# Designing a minibinder against the penicillinase repressor of Anaerobutyricum hallii

Target, the penicillinase repressor (possibly one domain of it): MNTKRLTNSEKQIMEVLWKSDVPLSSHDIILSSSDKTWKNSSVHLLLNSLLDKELIEVAGFEKRTKNYARVFKPTLSYVDYILTVLTKNSDKEKRAELLSKLIKQENDTELLKDIMMGIQNRLQQQ

Starting minibinder: SDEERAEELLRELGRVLRALRDQDDIPEEAIAIVRRALGLEDDDDDEPALRLFFALRRAALANDIAGMVRATRGRINDRFLRGLRELIDFFARQ

The predicted pose of the binder on its target:
Amino acid sequence: MNTKRLTNSEKQIMEVLWKSDVPLSSHDIILSSSDKTWKNSSVHLLLNSLLDKELIEVAGFEKRTKNYARVFKPTLSYVDYILTVLTKNSDKEKRAELLSKLIKQENDTELLKDIMMGIQNRLQQQ
Amino acid sequence: SDEERAEELLRELGRVLRALRDQDDIPEEAIAIVRRALGLEDDDDDEPALRLFFALRRAALANDIAGMVRATRGRINDRFLRGLRELIDFFARQ
Repeated sequence: MNTKRLTNSEKQIMEVLWKSDVPLSSHDIILSSSDKTWKNSSVHLLLNSLLDKELIEVAGFEKRTKNYARVFKPTLSYVDYILTVLTKNSDKEKRAELLSKLIKQENDTELLKDIMMGIQNRLQQQ
Repeated sequence: SDEERAEELLRELGRVLRALRDQDDIPEEAIAIVRRALGLEDDDDDEPALRLFFALRRAALANDIAGMVRATRGRINDRFLRGLRELIDFFARQ
């Protein structure tokens, strides 16, 4: 998969969608987007761009009074998206550097313990 | 041929849809027209008609006649062609 870069406005929409437990309509995205930099009139253009990039998909439809609205969801979780961006064209040495830096900057002791247990479980499943 | 007539209607539908750009929602009447064009019965789900219309509109807004033709492949008959005319007339009045 060749993941294209996201503009700032596209990132803002993806963040709204990644935080949501349910698919959202364009209206829901607008309502959930405090401090956005894009105009409401641009939301359809931005959603069509994200559809073209295959970063969102139409998950269904909602009946309105006189209309049907599309509802959207991400095609990848946030973590899966970041992994595709960071590991594209990476070798073992770059992956090791990435992981080392992530661990070194992490301050949540419980998260570090969870990571340690995850590594142990992964190694035992060999 | 029916394929040539369908393409003419799809081009005309594309023109009227592009004139109404900046609309995301699908009018209820437009879906009723697509349901009739597909021969769906009253208890059939709306989703096939909704997906077809969205595929047509997305291709139309991109000025992609080949995409519109692909979305309608295998569906061309007299009922469907009448449905396309009805859609054109509906959106031309909007």

All structures and effects here were predicted by computer, and nothing was measured in a lab.

## Around the target's Tyr68 and Phe61

We began with D46L, which was predicted to leave binding about the same. Asp46, in the binder's third helix, had packed against the target's Tyr68 and hydrogen-bonded to it. Leucine kept only the packing, so that hydrogen bond seemed dispensable. As with every neutral variant, the substitution was not kept.

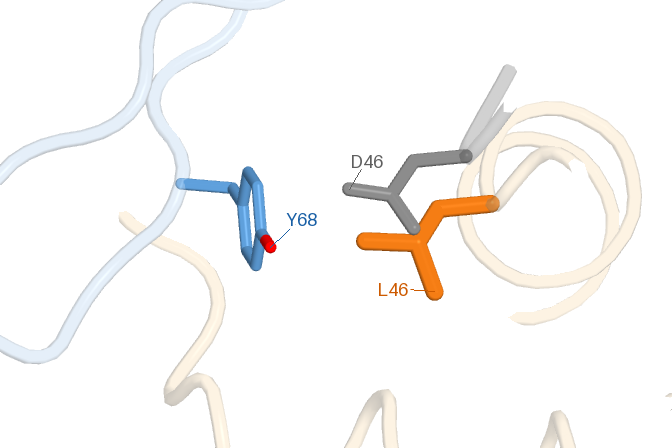
D46L beside the target's Tyr68, with the old side chain gray, the new one orange and the target's residues blue. Here and below, any dashes link polar atoms that lie close in one sampled model; the description keeps to bonds found in a majority of the models.

L50A, one turn along the helix, was predicted to impair binding severely. The binder's Leu50 had rested against the target's Phe61 and Tyr68, and with alanine no reliable complex emerged. A methyl group was probably too small to cover those rings.

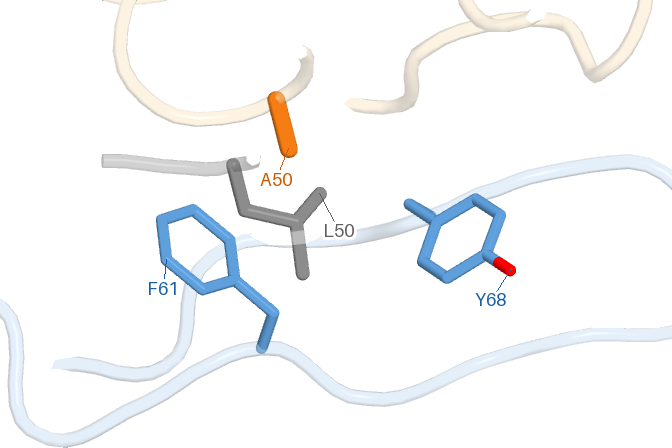
L50A with the target's Phe61 and Tyr68.

With D25E, predicted binding hardly moved. In the binder's loop, Asp25 had lain against the target's Asn67 and Ala69. The longer glutamate added a salt bridge to Arg64, a hydrogen bond to Asn67 and packing on Tyr68, yet we saw no benefit.

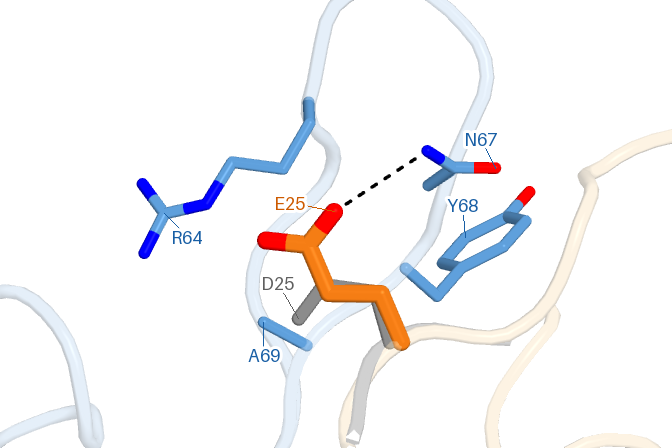
D25E among the target's Arg64, Asn67, Tyr68 and Ala69.

L50N+F54M was predicted to impair binding sharply. It put a polar amide where leucine had met the target's aromatic rings, and replaced the phenylalanine lying against the target's Arg70. The complex could no longer be placed with confidence. Losing leucine might have been enough, but the two effects could not be separated.

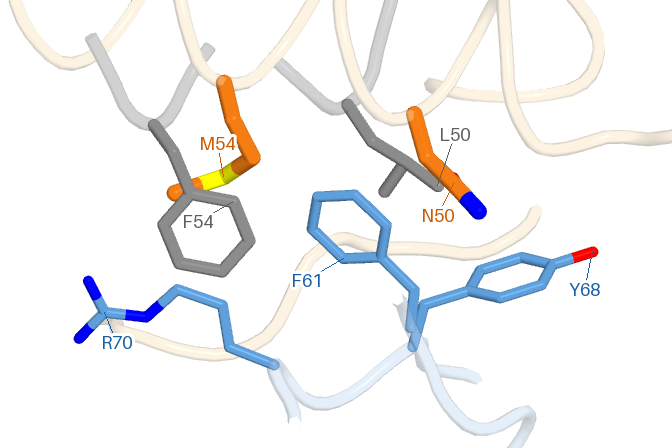
L50N+F54M near the target's Phe61, Tyr68 and Arg70.

## The binder's loop and neighboring helices

Q23N made no appreciable difference to predicted binding. The binder's Gln23 had only grazed the target's His44, and the shorter asparagine made no lasting contact. There was apparently little to lose.

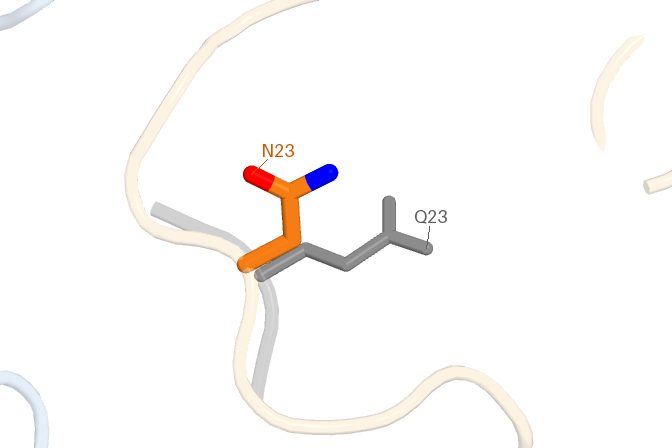
Q23N, with no target residue close enough to be drawn.

For I26P+I31L, the prediction was a large impairment of binding. The backbone of the binder's Ile26 had hydrogen-bonded to that of the target's Tyr68, while Ile31, in the second helix, packed on the same tyrosine. This variant gave no dependable pose. Proline lacks an amide hydrogen and restricts the backbone, so it may have broken the pairing, although Leu31 could also have contributed.

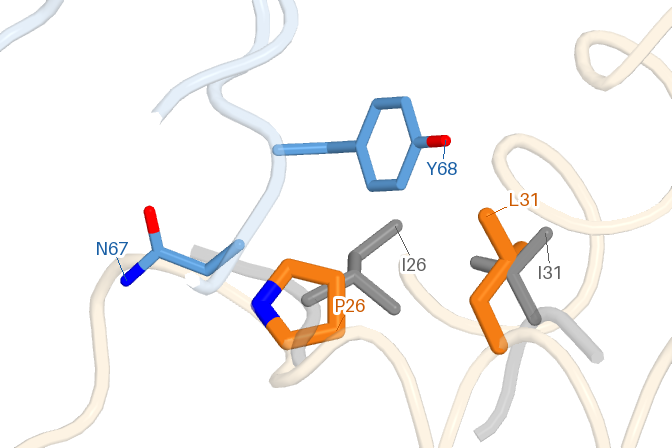
I26P+I31L beside the target's Asn67 and Tyr68.

R58K was predicted to bind much as before. Arg58, in the binder's third helix, had packed on the target's Leu51 and formed a salt bridge with Asp52. Lysine kept the bridge and lost the packing, while the binder's Glu47 picked up contact with the target's Phe61. Either positive side chain seemed to serve.

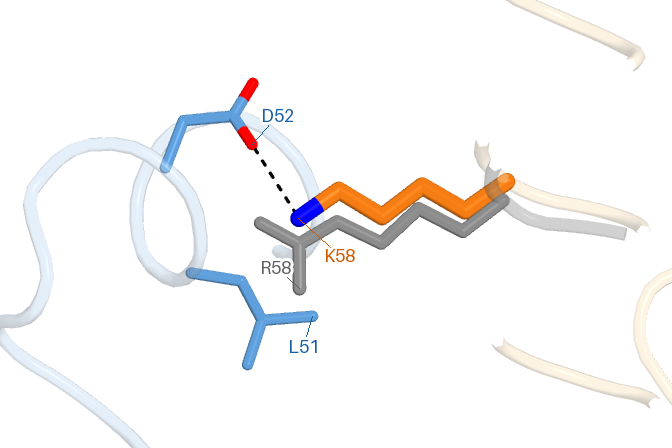
R58K with the target's Leu51 and Asp52.

A larger residue, in L50F, was predicted to impair binding. No trustworthy pose remained to show the contacts. Phenylalanine is hydrophobic too, but its rigid ring may not have fitted where leucine sat against the target's Phe61 and Tyr68.

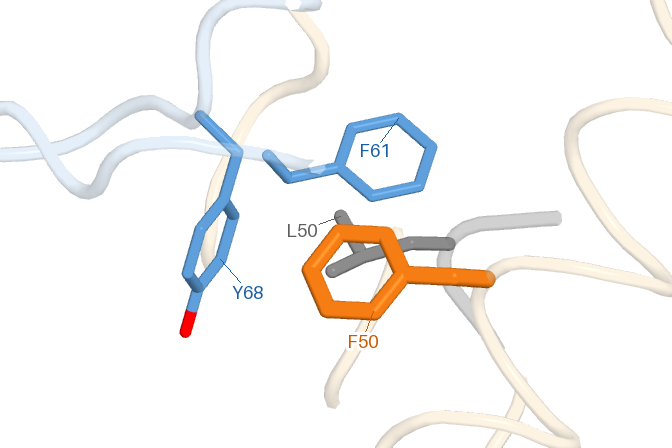
L50F next to the target's Phe61 and Tyr68.

D25P+L50V was predicted to impair binding heavily, and its placement on the target was uncertain. Proline may have distorted the loop beside the target's Asn67 and Ala69, and valine may have fallen short of Phe61 and Tyr68. Neither was tested alone. Our starting sequence was still the best design so far.

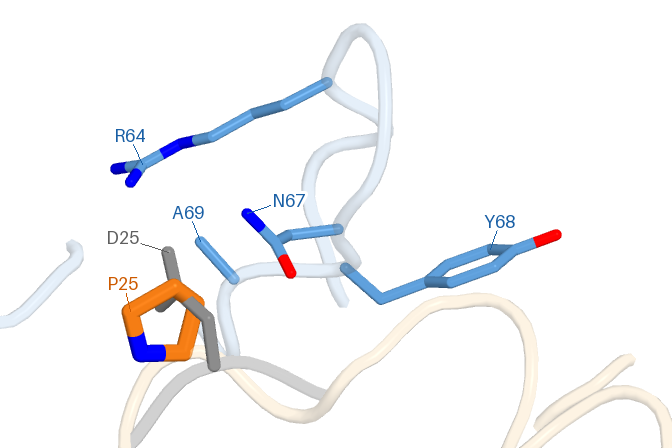
D25P with the target's Arg64, Asn67, Tyr68 and Ala69.

## The target's His44 and the aromatic patch

D24E was predicted to improve binding. In the binder's loop, Asp24 had packed on the target's His44 and formed a salt bridge with Arg70. Glutamate kept both and added a hydrogen bond to His44, against which the binder's Leu61 now also packed. One extra methylene plausibly let the acid reach its partners more comfortably. This became the best design so far.

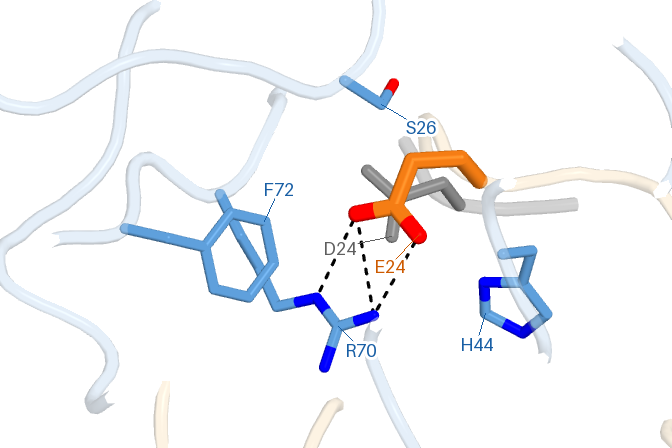
D24E among the target's Ser26, His44, Arg70 and Phe72.

On that background, L50M was predicted to impair binding. Methionine still touched the target's Phe61 and Tyr68, so the contacts alone did not explain the loss. Taken with the earlier substitutions here, it suggested that leucine's shape mattered as well as its hydrophobicity.

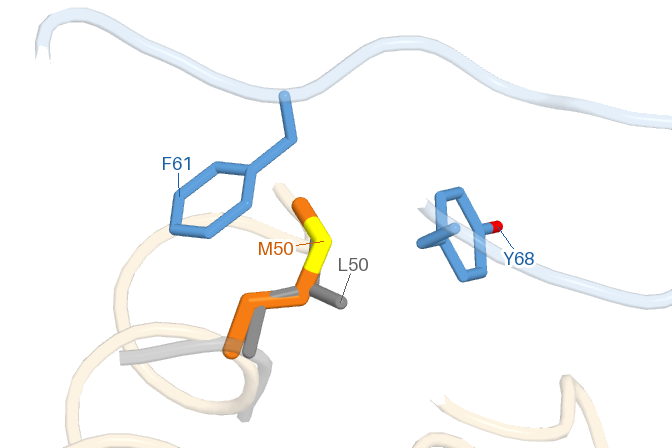
L50M against the target's Phe61 and Tyr68.

Predicted binding stayed level with I31V. Valine packed on the target's Tyr68 as isoleucine had, and the binder's Glu24 gained contact with the target's Ser26. Position 31 apparently could spare a carbon, but we kept isoleucine.

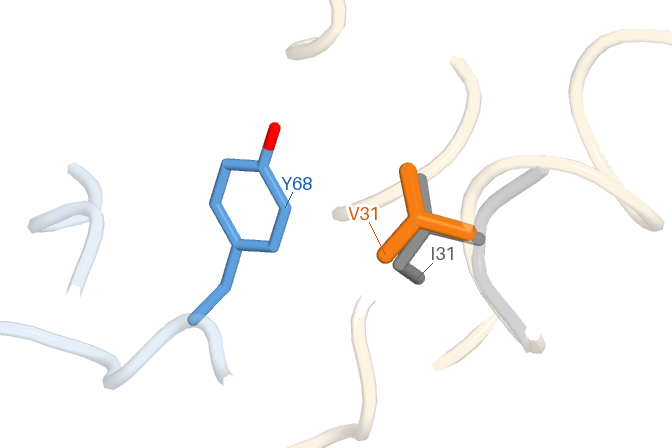
I31V beside the target's Tyr68.

The pair I26K+P27N was predicted to impair binding greatly. The binder's Ile26 had both packed on the target's Tyr68 and paired with its backbone, while Pro27 only brushed Lys66 and Asn67. No convincing complex was found. A new positive charge near the target's Lys66, or a loop loosened by losing proline, could have been responsible.

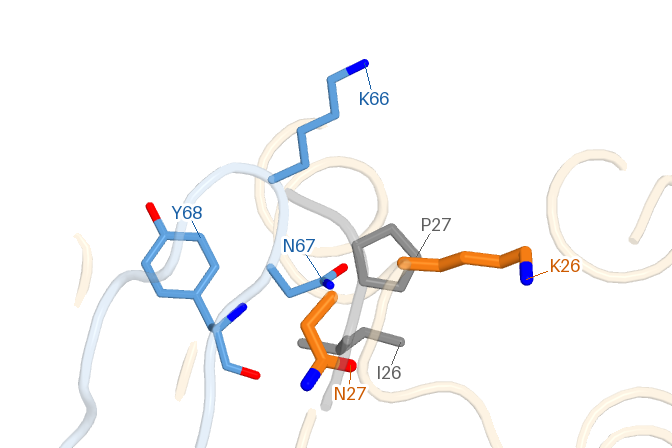
I26K+P27N laid onto the earlier design's pose, with the target's Lys66, Asn67 and Tyr68.

E24H+L61K was also predicted to impair binding, though less drastically. Histidine still packed on the target's His44, but lost glutamate's hydrogen bond to it and the salt bridge to Arg70. Lys61, in the binder's third helix, gave up leucine's contact with His44. Other contacts shifted too, with the binder's Phe54 leaving the target's Phe61 for Val58. Losing the acid was a plausible cause, but it was not isolated.

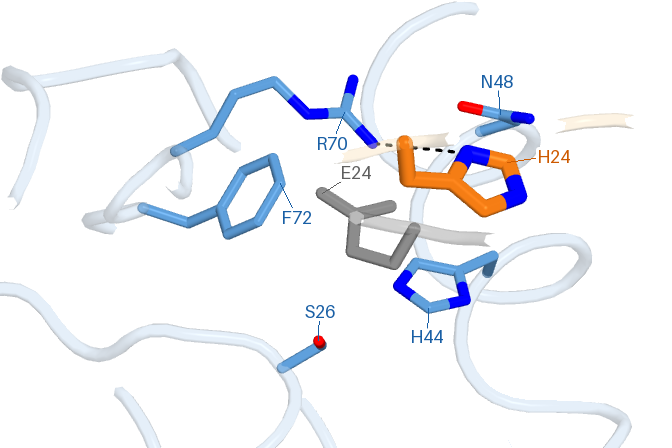
E24H with the target's Ser26, His44, Asn48, Arg70 and Phe72.

## Backbone pairing and the polar contacts around it

I26A was predicted to improve binding. Alanine gave up isoleucine's packing on the target's Tyr68 but kept the backbone hydrogen bond, and the binder's Glu24 came against the target's Ser26. That last contact had also appeared with I31V, without benefit, so it was hardly a full explanation. Perhaps a smaller side chain let the loop settle more easily. We carried Ala26 forward with Glu24.

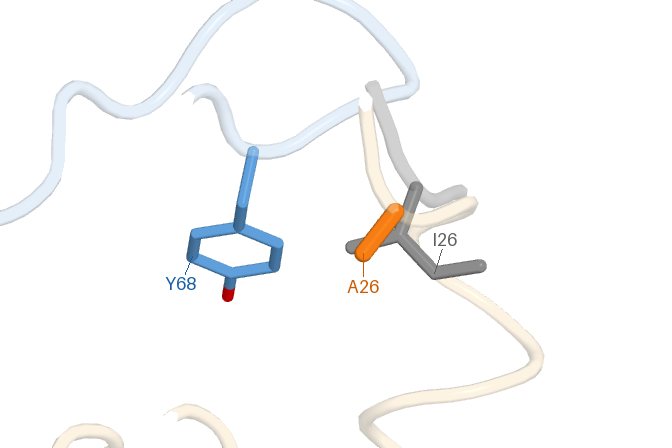
I26A beside the target's Tyr68.

L61M left predicted binding essentially unchanged. Methionine did not hold leucine's contact with the target's His44, although the binder's Glu24 regained packing there. The binder's Arg57 also no longer sat close to the like charge of the target's Arg70. These shifts brought no net gain, and Leu61 stayed.

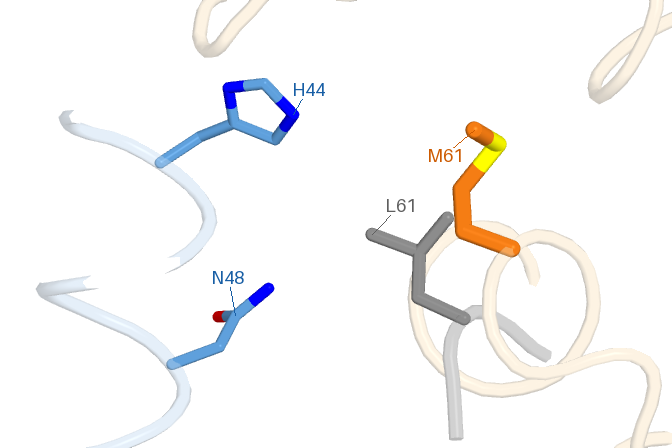
L61M near the target's His44 and Asn48.

D25E+R57Q was predicted to improve binding, and both substitutions were kept. Glu25 again formed a salt bridge with the target's Arg64 and a hydrogen bond with Asn67. In the third helix, Gln57 replaced a positive charge near the target's Arg70, and both packed on and hydrogen-bonded to His44. The binder's Glu24 switched its hydrogen bond from His44 to the target's Ser26, while the backbone of the binder's Arg21 bonded to His44.

It was tempting to credit Gln57, since D25E alone had been neutral. But that was on an earlier background, and R57Q was never tried alone, so the gain belonged to the pair.

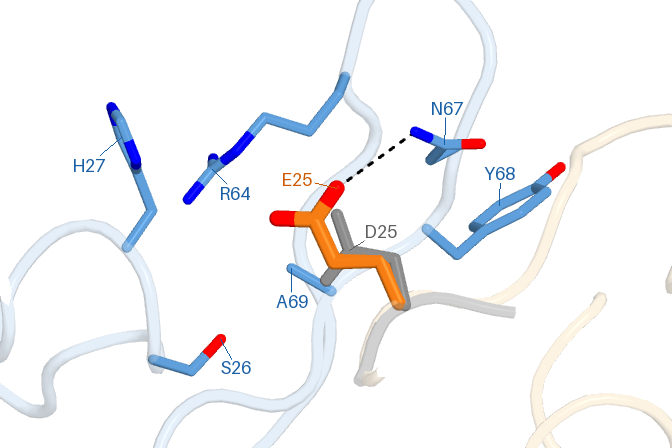
D25E with the target's Ser26, His27, Arg64, Asn67, Tyr68 and Ala69.

## What this target wants from a binder

The best design overall carried D24E+D25E+I26A+R57Q. It was predicted to bind far better than the start, with a confidently modelled interface.

Its sequence was: SDEERAEELLRELGRVLRALRDQEEAPEEAIAIVRRALGLEDDDDDEPALRLFFALQRAALANDIAGMVRATRGRINDRFLRGLRELIDFFARQ

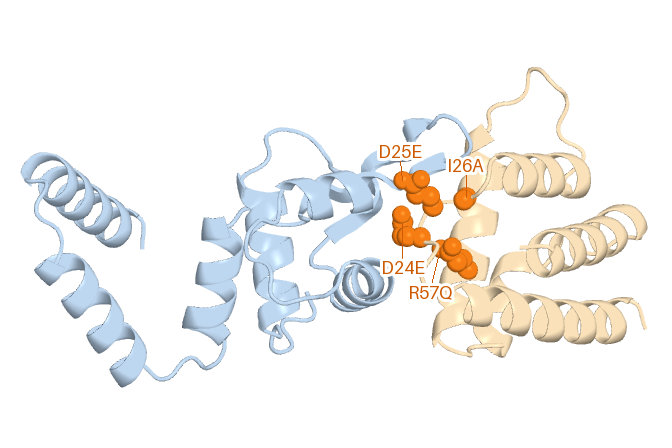
The whole final complex, with the target pale blue, the binder pale orange and the side chains that differ from the start as orange spheres.

So what did the predictions favor? Above all, they favored leucine at binder position 50, against the target's Phe61 and Tyr68. Smaller, aromatic and more flexible replacements each fared worse. The binder's Ile31, Asp46, Glu47, Arg51 and Phe54 completed the packing around those rings, with valine tolerated at 31 and leucine at 46.

In the binder's loop, they favored a small residue at 26, with its backbone paired to the target's Tyr68, and glutamate at 24, reaching Arg70. Glutamate at 25, facing Arg64, was favored together with a neutral, polar glutamine at 57 against His44. Either positive residue suited position 58, opposite the target's Asp52. The binder's Glu28 met the target's Lys63 and Lys66, but was never varied.

The clearest thing to avoid was replacing Leu50. The predictions also cautioned against proline at 25 or 26, the Lys26 and Asn27 combination, and losing the acid at 24, though each of those warnings came from paired substitutions.